# Designing an antibody Fv against mRNA interferase

The binder covers a patch of strands and adjoining loops on mRNA interferase, where hydrophobic side chains and exposed backbone lie among charged residues.

Target sequence: MVKEITRGDIFFADLSPVTGSEQGGVRPVLIIQNDAGNTFAPTTIIAAITAKKTKKALPTHVAIKKEDAGVGSDSVILCEQVRTIDKVRLREKTGHLSPDIMKKVNLAIKKSLSI

Starting Fv: VH: EVQLVESGGGLVQPGGSLRLSCAASGFKFQYFRMNWVRQAPGKGLEWVGEIKSKNRGGTTHYAESVKGRFTISRDDSKNSLYLQMNSLKTEDTAVYYCARYQLISTFNSRHVPALDPWGQGTTVTVSS VL: DIVMTQTPLSLSVTPGQPASISCKSSQSLLHSDGITYFNWVLQKPGQSPQRLIYEDSDRASGVPDRFSGSGSGTDFTLKISRVEAEDVGVYYCMQSLSLITFGQGTKLEIK

A model of the two together, with the target as the first chain:
């Protein structure tokens, strides 16, 4: 049972089903919703995380080391793959990102959403 | 560097008790399910039990051969895993390893279970 | 309990020759979440056990490319295309679908 969800947490989550180029399946996700929402809403907002290599990094991508993600592989946060999910989709917590990494995430989210 | 170091092994009489410790470093210990695995002399690997992270309820499970006699606990503030062994039998003689359980994300967006890392082991000998 | 059965239990191989180790589980290790809860463990002489990753996860460090794993549901195979002296040890299959169970081990030796 997941007891606490905080912005900057990394969880495994089941993101299926999906359509098209959306990131699906069981995978790590970053919690990006504010903590008031994380406390009181039945849902949270995540960015998908992948170990999949790409030819070019996008300005919406944030690289993280396997030690920070807690999933055994260096990974990339896909800040263009933002999704609202129900908290029941969350499985194991594997990490929590530092404020320095979250600054990069904040910039990538701003790029992704033009804000 | 990710590391596990066991300690507390030794010689004990049948019916006695012993407490093993496993010190973790180089990773966020509190997030991971931890395991004890033993290997009797000249034999294969035998899973002893597990303890889940506090976020997952901190629940424990044991192999039938040790259930009721062994207790696994953790202290996240000390990055430490423990195995309390009571009512020891000669068949409990083994090298005891601690190991971290994790799902490893692969290149293909697949996840593979692993025990990684393992400690160096600590030897428990139960004999008269 | 899920039973893991390895064959062979002992294997003696001339250097440079291939080796193959099989493992069968008493039930499918594929979970409804899409994950197959199976892996290999190697214990070299005088050392602690260590994980093997039979997929591409060793790009940064790990298992030589002469190792490959395959399998489905209940039947799994570890192959070494060209056995080298450093490959000696005991290979265990492992399931983690329901608790953890190991196979009996396969001892690989150089002939």
């Amino acid at each position: 049972m997941v007891k606490e969800i905080t912005r900057g947490d990394i969880f495994f989550a089941d993101l299926s089903p999906v359509t098209g180029s959306e990131q699906g399946g069981v995978r790590p996700v970053l919690i990006i919703q504010n903590d008031a929402g994380n406390t009181f809403a039945p849902t949270t907002i995540i960015a998908a995380i992948t170990a999949k290599k790409t030819k070019k990094a996008l300005p919406t991508h944030v690289a993280i080391k396997k030690e920070d993600a807690g999933v055994g592989s260096d990974s990339v946060i896909l800040c263009e793959q933002v999704r609202t999910i129900d908290k029941v989709r969350l499985r194991e917590k594997t990490g929590h990102l530092s404020p320095d990494i979250m600054k990069k995430v904040n910039l990538a989210i701003k790029k992704s959403l033009s804000i | 560097e990710v590391q596990l170091v066991e300690s507390g092994g030794g010689l004990v009489q049948p019916g006695g008790s012993l407490r093993l410790s496993c010190a973790a470093s180089g990773f966020k210990f509190q997030y991971f399910r931890m395991n004890w695995v033993r290997q009797a002399p000249g034999k294969g690997l035998e899973w002893v039990g597990e303890i889940k992270s506090k976020n997952r309820g901190g629940t424990t499970h044991y192999a039938e051969s040790v259930k009721g006699r062994f207790t696994i606990s953790r202290d996240d503030s000390k990055n430490s895993l423990y195995l309390q062994m009571n009512s020891l039998k000669t068949e409990d003689t083994a090298v005891y390893y601690c190991a971290r359980y994790q799902l490893i994300s692969t290149f293909n967006s697949r996840h593979v279970p692993a025990l990684d890392p393992w400690g160096q082991g600590t030897t428990v000998t139960v004999s008269s | 309990d899920i039973v893991m059965t390895q064959t062979p239990l002992s294997l003696s191989v001339t250097p440079g020759q291939p080796a193959s180790i099989s493992c069968k589980s008493s039930q499918s290790l594929l979970h409804s979440d899409g994950i197959t809860y199976f892996n290999w463990v190697l214990q070299k002489p005088g050392q602690s056990p260590q994980r093997l990753i039979y997929e591409d996860s060793d790009r940064a460090s790990g298992v030589p490319d002469r190792f490959s794993g395959s399998g489905s549901g209940t039947d799994f195979t570890l192959k070494i295309s060209r056995v080298e002296a450093e490959d000696v040890g005991v290979y265990y299959c492992m399931q983690s679908l329901s608790l953890i169970t190991f196979g009996q081990g396969t001892k690989l030796e150089i002939k």

Numbering is sequential along each chain. Binder residues are marked VH or VL, and unmarked residues belong to the target. All structures and effects on binding here come from computation, not experiment. Each step edits the reference, meaning the best design so far.

1. Is the VH p.Ser109Asp variant a poorer binder than the starting design? No, it is predicted to be far better. In CDR-H3, serine only grazes Arg27, Thr50 and Lys52. Aspartate forms a salt bridge with Arg27, hydrogen-bonds to Thr50 and the Ala51 backbone, and rests against Thr50 and Lys52. A carboxylate appears to suit this basic, donor-rich site. The variant becomes the reference.

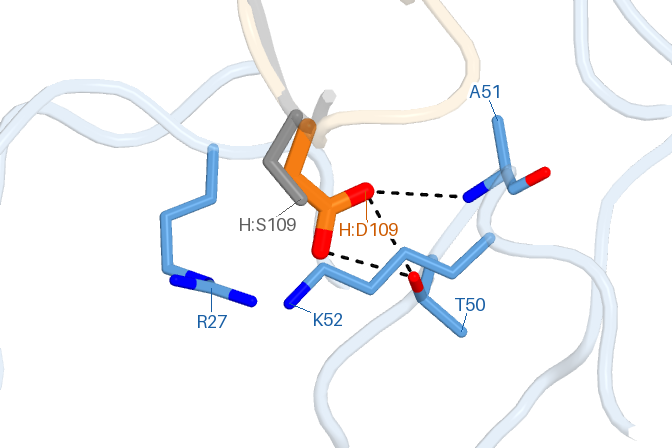
VH p.Ser109Asp, with the old side chain gray, the new one orange, and target Arg27, Thr50, Ala51 and Lys52 blue. These views use one predicted model apiece and draw its polar contacts as dashes; the description keeps to bonds found in a majority of the models.

2. Does VH p.Phe107Glu undermine what the reference does well? No, its predicted binding keeps pace. This CDR-H3 position trades packing against Lys53 for a salt bridge with it. Lysine offers both a hydrocarbon stem and a charged tip, so the exchange may be even. The reference stays.

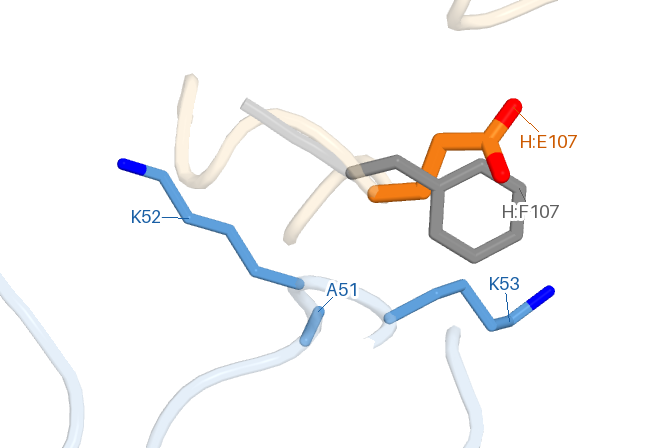
VH p.Phe107Glu beside target Ala51, Lys52 and Lys53.

3. Is VH p.Asp109Met likely to harm binding? Yes, it is predicted to be very harmful, and aspartate stays. Methionine merely brushes Arg27, Thr50 and Lys52, without the salt bridge or hydrogen bonds, and VH Phe107 loses Lys53. The missing polar contacts probably explain the drop.

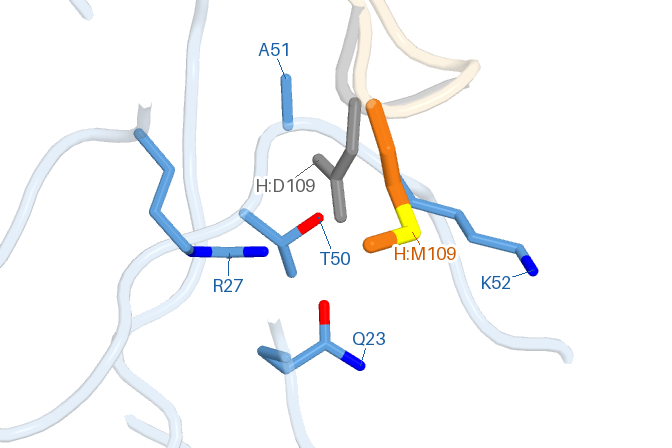
VH p.Asp109Met near target Arg27, Thr50, Ala51 and Lys52.

4. How would you describe the impact of VH p.Asn55Lys on binding? Strongly negative, by prediction, so the edit is dropped. This CDR-H2 asparagine hydrogen-bonds to the backbone of Lys3 and Glu4. The lysine variant cannot be placed reliably, so a poor fit for its length or charge remains conjecture.

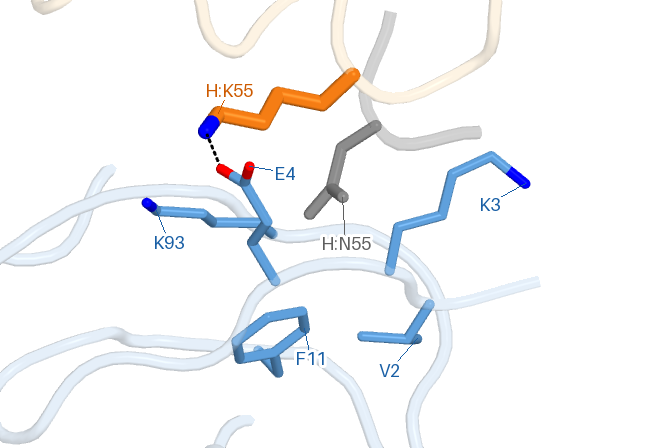
VH p.Asn55Lys with target Lys3, Glu4, Phe11 and Lys93.

5. Do VH p.Tyr31Ser and VH p.Arg56Lys together damage binding? They do; predicted binding suffers greatly. In the reference, the CDR-H1 tyrosine lies along Lys93, Thr94 and Gly95, while the CDR-H2 arginine leans on Arg91 and Glu92. The variant's binding geometry is uncertain, and neither edit can be blamed alone. Neither is kept.

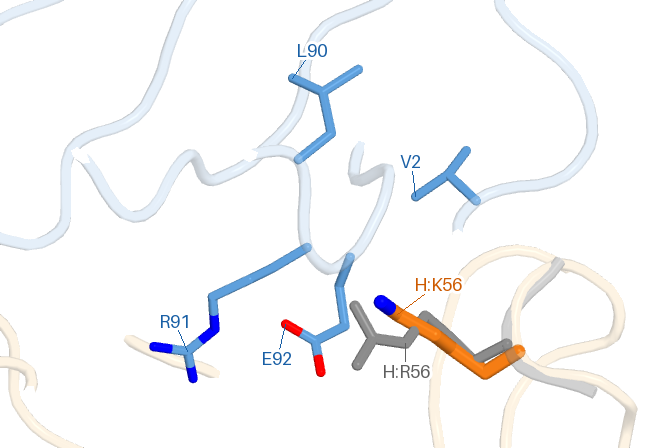
VH p.Arg56Lys, with the variant laid onto the earlier design's pose, near target Leu90, Arg91 and Glu92.

6. What is the expected binding outcome of VH p.Ser105Ile? Probably diminished binding, so serine stays. Isoleucine preserves this CDR-H3 position's backbone hydrogen bonds to Val71 and Ser73 and extends its packing from Val71 to Pro28 and Ala51. However, VL Tyr37 loses its hydrogen bond to Arg91. Branching close to the backbone may shift how the binder sits.

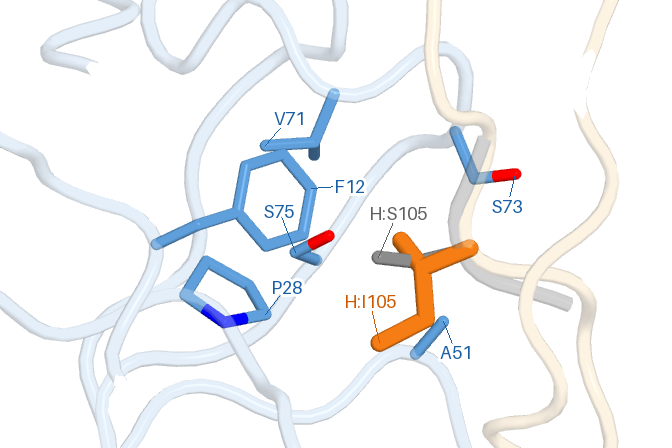
VH p.Ser105Ile among target Pro28, Ala51, Val71 and Ser73.

7. Is the VH p.His111Ile variant a poorer binder than the reference? No, it is modelled as a better one. This CDR-H3 position keeps touching Phe12 but gives up a hydrogen bond to the Val26 backbone, while the VH Asp109 backbone gains one to Arg27. A nonpolar side chain may better suit the Phe12 ring. The edit joins the reference.

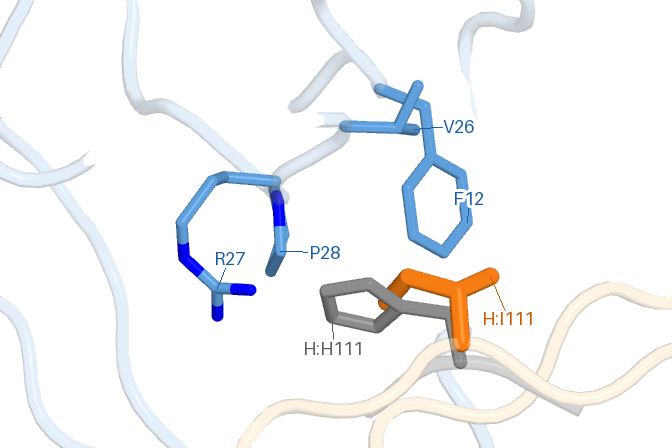
VH p.His111Ile beside target Phe12, Val26, Arg27 and Pro28.

8. Does VH p.Phe107Glu undermine this updated reference? No, computed binding holds level. Glutamate keeps the packing against Lys53 and adds a salt bridge. Possibly offsetting this, VH Phe32 loses Gly70, VH Ile104 loses Gly72, and the VH Asp109 backbone loses its bond to Arg27. Phenylalanine stays.

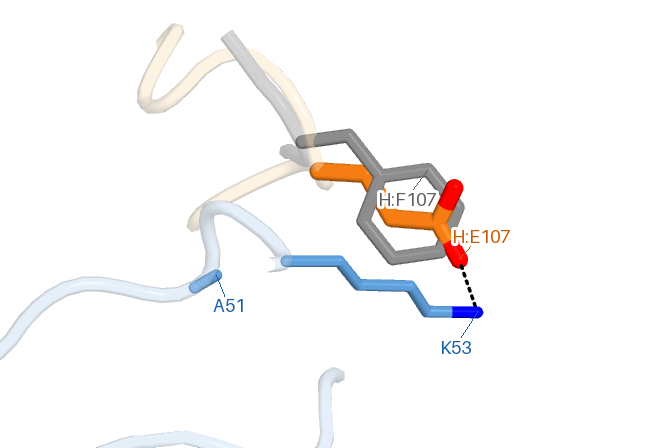
VH p.Phe107Glu next to target Ala51 and Lys53.

9. Is VH p.Asn55Leu likely to harm binding? Yes, harm is predicted, and the edit is dropped. In this reference, asparagine only skims the target's N-terminal residues, Phe11, Arg91 and Lys93, whereas leucine settles against Lys93. These contacts do not explain the decline, though both replacements tried suggest a preference for a small polar residue.

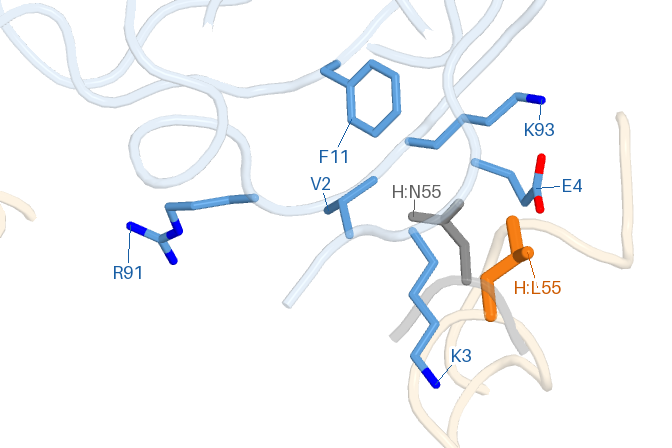
VH p.Asn55Leu near target Lys3, Glu4, Phe11, Arg91 and Lys93.

10. How would you describe the impact of VH p.Tyr31His? Negative for predicted binding, so tyrosine stays. Histidine still lies along Lys93, Thr94 and Gly95, adding hydrogen bonds to the backbone of the last two, and VH Ser105 gains contact with Pro28. Extra contacts need not help: tyrosine's larger ring may cover this stretch better.

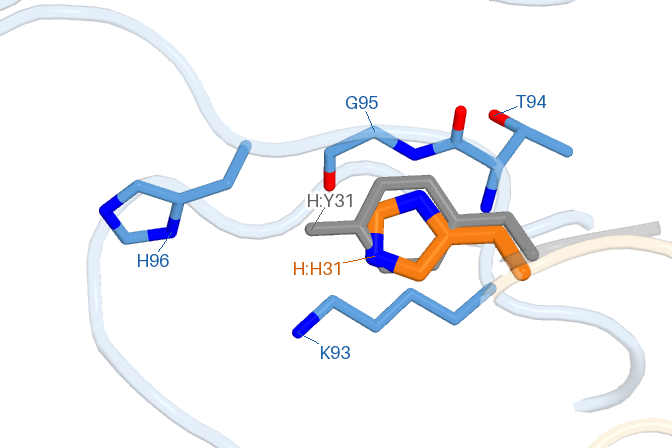
VH p.Tyr31His alongside target Lys93, Thr94, Gly95 and His96.

11. Does VH p.Leu103Ile damage binding? It does; modelled binding suffers, and leucine stays. Both isomers meet Phe12 from CDR-H3. VH Asn55 gains hydrogen bonds to the backbone of Lys3 and Glu4, and VH Arg56 to that of Leu90, but VH Phe32 loses Gly70 and VH Ile111 loses Phe12. Moving the branch toward the backbone may disturb neighbouring packing.

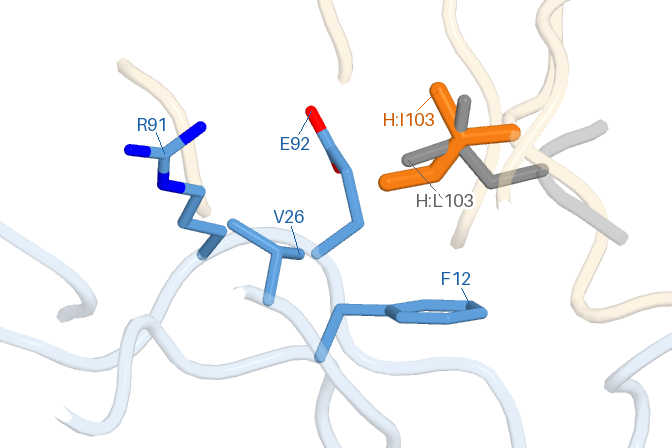
VH p.Leu103Ile with target Phe12, Val26, Arg91 and Glu92.

12. What is the expected binding outcome of VH p.Lys28Asn with VH p.Ser105Leu? Probably improved binding, and both edits enter the reference. In CDR-H1, lysine has no steady contact, and asparagine just reaches Glu67. Leucine retains serine's contacts with Val71 and Ser73 while nestling against Pro28, Thr50 and Ala51. Elsewhere, Glu67 gains packing from VH Val2 and a salt bridge from VH Arg100, and VH Phe107 meets Ala51. VH Arg56 loses Arg91, and the VH Asp109 backbone loses its bond to Arg27. Leucine, branching farther out than isoleucine, may fill the site more comfortably, but neither edit is tested alone.

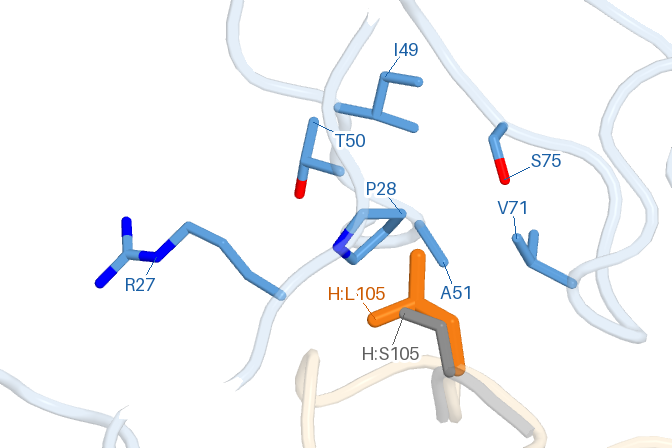
VH p.Ser105Leu among target Pro28, Thr50, Ala51 and Val71.

13. Is the variant with VH p.Leu103Tyr and VH p.Ile111Val a poorer binder? No, it is predicted to be about equivalent. Both positions keep Phe12 and add Val26, and tyrosine also reaches Glu92 and Arg91, hydrogen-bonding to the latter. VH Asn55 gains bonds to the backbone of Lys3 and Glu4. The gains may be cancelled as VH Val2 and VH Arg100 lose Glu67 and VH Phe32 loses Gly70. The reference stands.

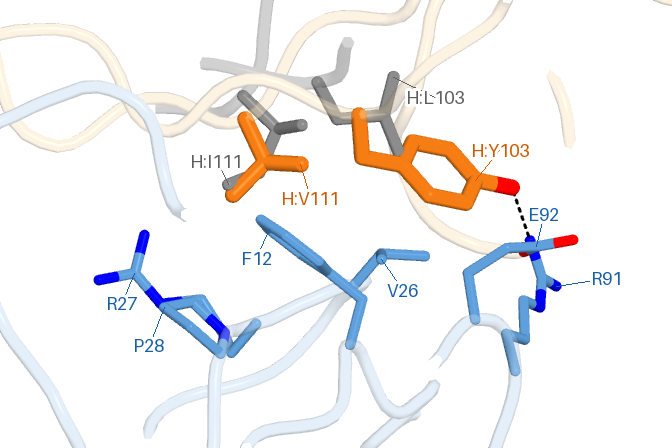
VH p.Leu103Tyr and VH p.Ile111Val near target Phe12, Val26, Arg91 and Glu92.

14. Does VH p.Leu103Lys undermine what the reference does well? No, it keeps pace in the prediction. Like leucine, lysine lies against Phe12. It adds packing and a salt bridge with Glu92, perhaps offset by its nearness to positively charged Arg91. That arginine regains contact with VH Arg56 but loses its hydrogen bond to VL Tyr37. Leucine stays.

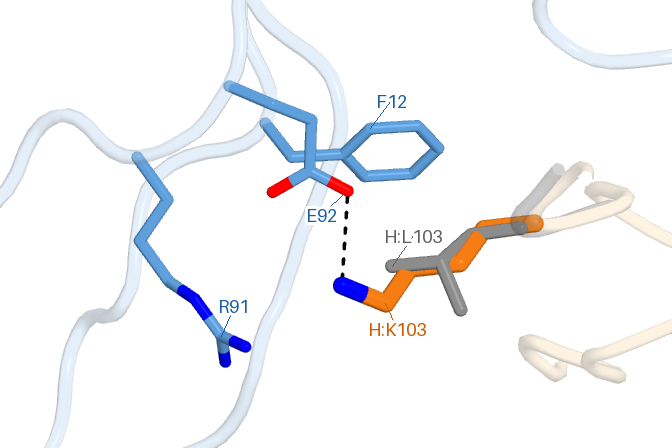
VH p.Leu103Lys beside target Phe12, Arg91 and Glu92.

15. Is VH p.Asp109Leu likely to harm binding? Yes, weaker binding is expected, and aspartate stays. Its hydrogen bonds to Thr50 and the Ala51 backbone, and its packing against Thr50 and Lys52, give way to a bond from leucine's backbone to Arg27. Since this reference lacks the Arg27 salt bridge, aspartate's value probably extends beyond charge pairing.

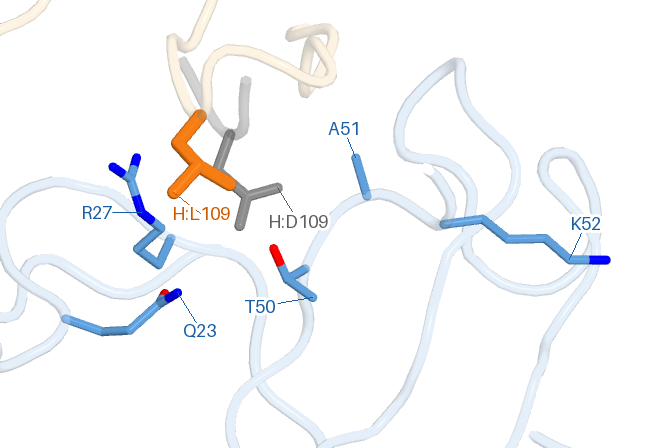
VH p.Asp109Leu with target Arg27, Thr50, Ala51 and Lys52.

The best design overall comes from step 12 and carries p.Lys28Asn, p.Ser105Leu, p.Ser109Asp and p.His111Ile, all in VH. Its interface is modelled with confidence, and its predicted binding is far better than the starting design's.

Final Fv: VH: EVQLVESGGGLVQPGGSLRLSCAASGFNFQYFRMNWVRQAPGKGLEWVGEIKSKNRGGTTHYAESVKGRFTISRDDSKNSLYLQMNSLKTEDTAVYYCARYQLILTFNDRIVPALDPWGQGTTVTVSS VL: DIVMTQTPLSLSVTPGQPASISCKSSQSLLHSDGITYFNWVLQKPGQSPQRLIYEDSDRASGVPDRFSGSGSGTDFTLKISRVEAEDVGVYYCMQSLSLITFGQGTKLEIK

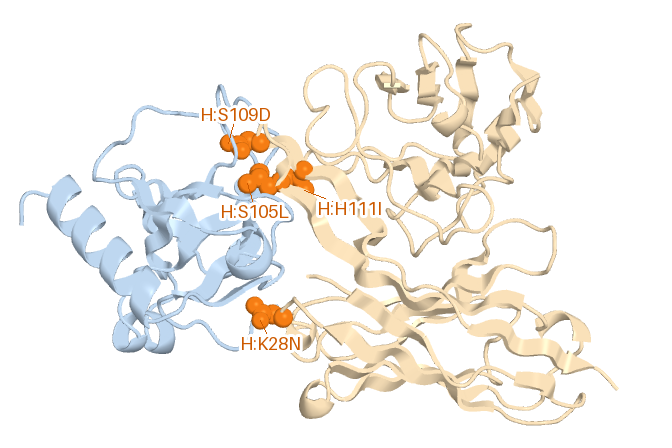
The final complex, with the target pale blue, the binder pale orange, and side chains that differ from the start as orange spheres.

The predictions favor an interface centred on CDR-H3. The clearest preference is aspartate at VH 109, bonding to Thr50 and Ala51. They also favor an aliphatic residue at VH 111 against Phe12 and, at least alongside VH Asn28, leucine at VH 105, whose backbone bonds to Val71 and Ser73. Around these, tyrosine is preferred at VH 31 and asparagine at VH 55. VL Asp33, VL Ile35 and VL Tyr37 together cover Val26 and Arg91, though no edit tests them.

VH 107 accepts phenylalanine or glutamate, and VH 103 accepts leucine, lysine or, with VH Val111, tyrosine. The predictions disfavor isoleucine at VH 103 or VH 105, hydrophobic replacements at VH 109, lysine or leucine at VH 55, histidine at VH 31, and VH Ser31 paired with VH Lys56.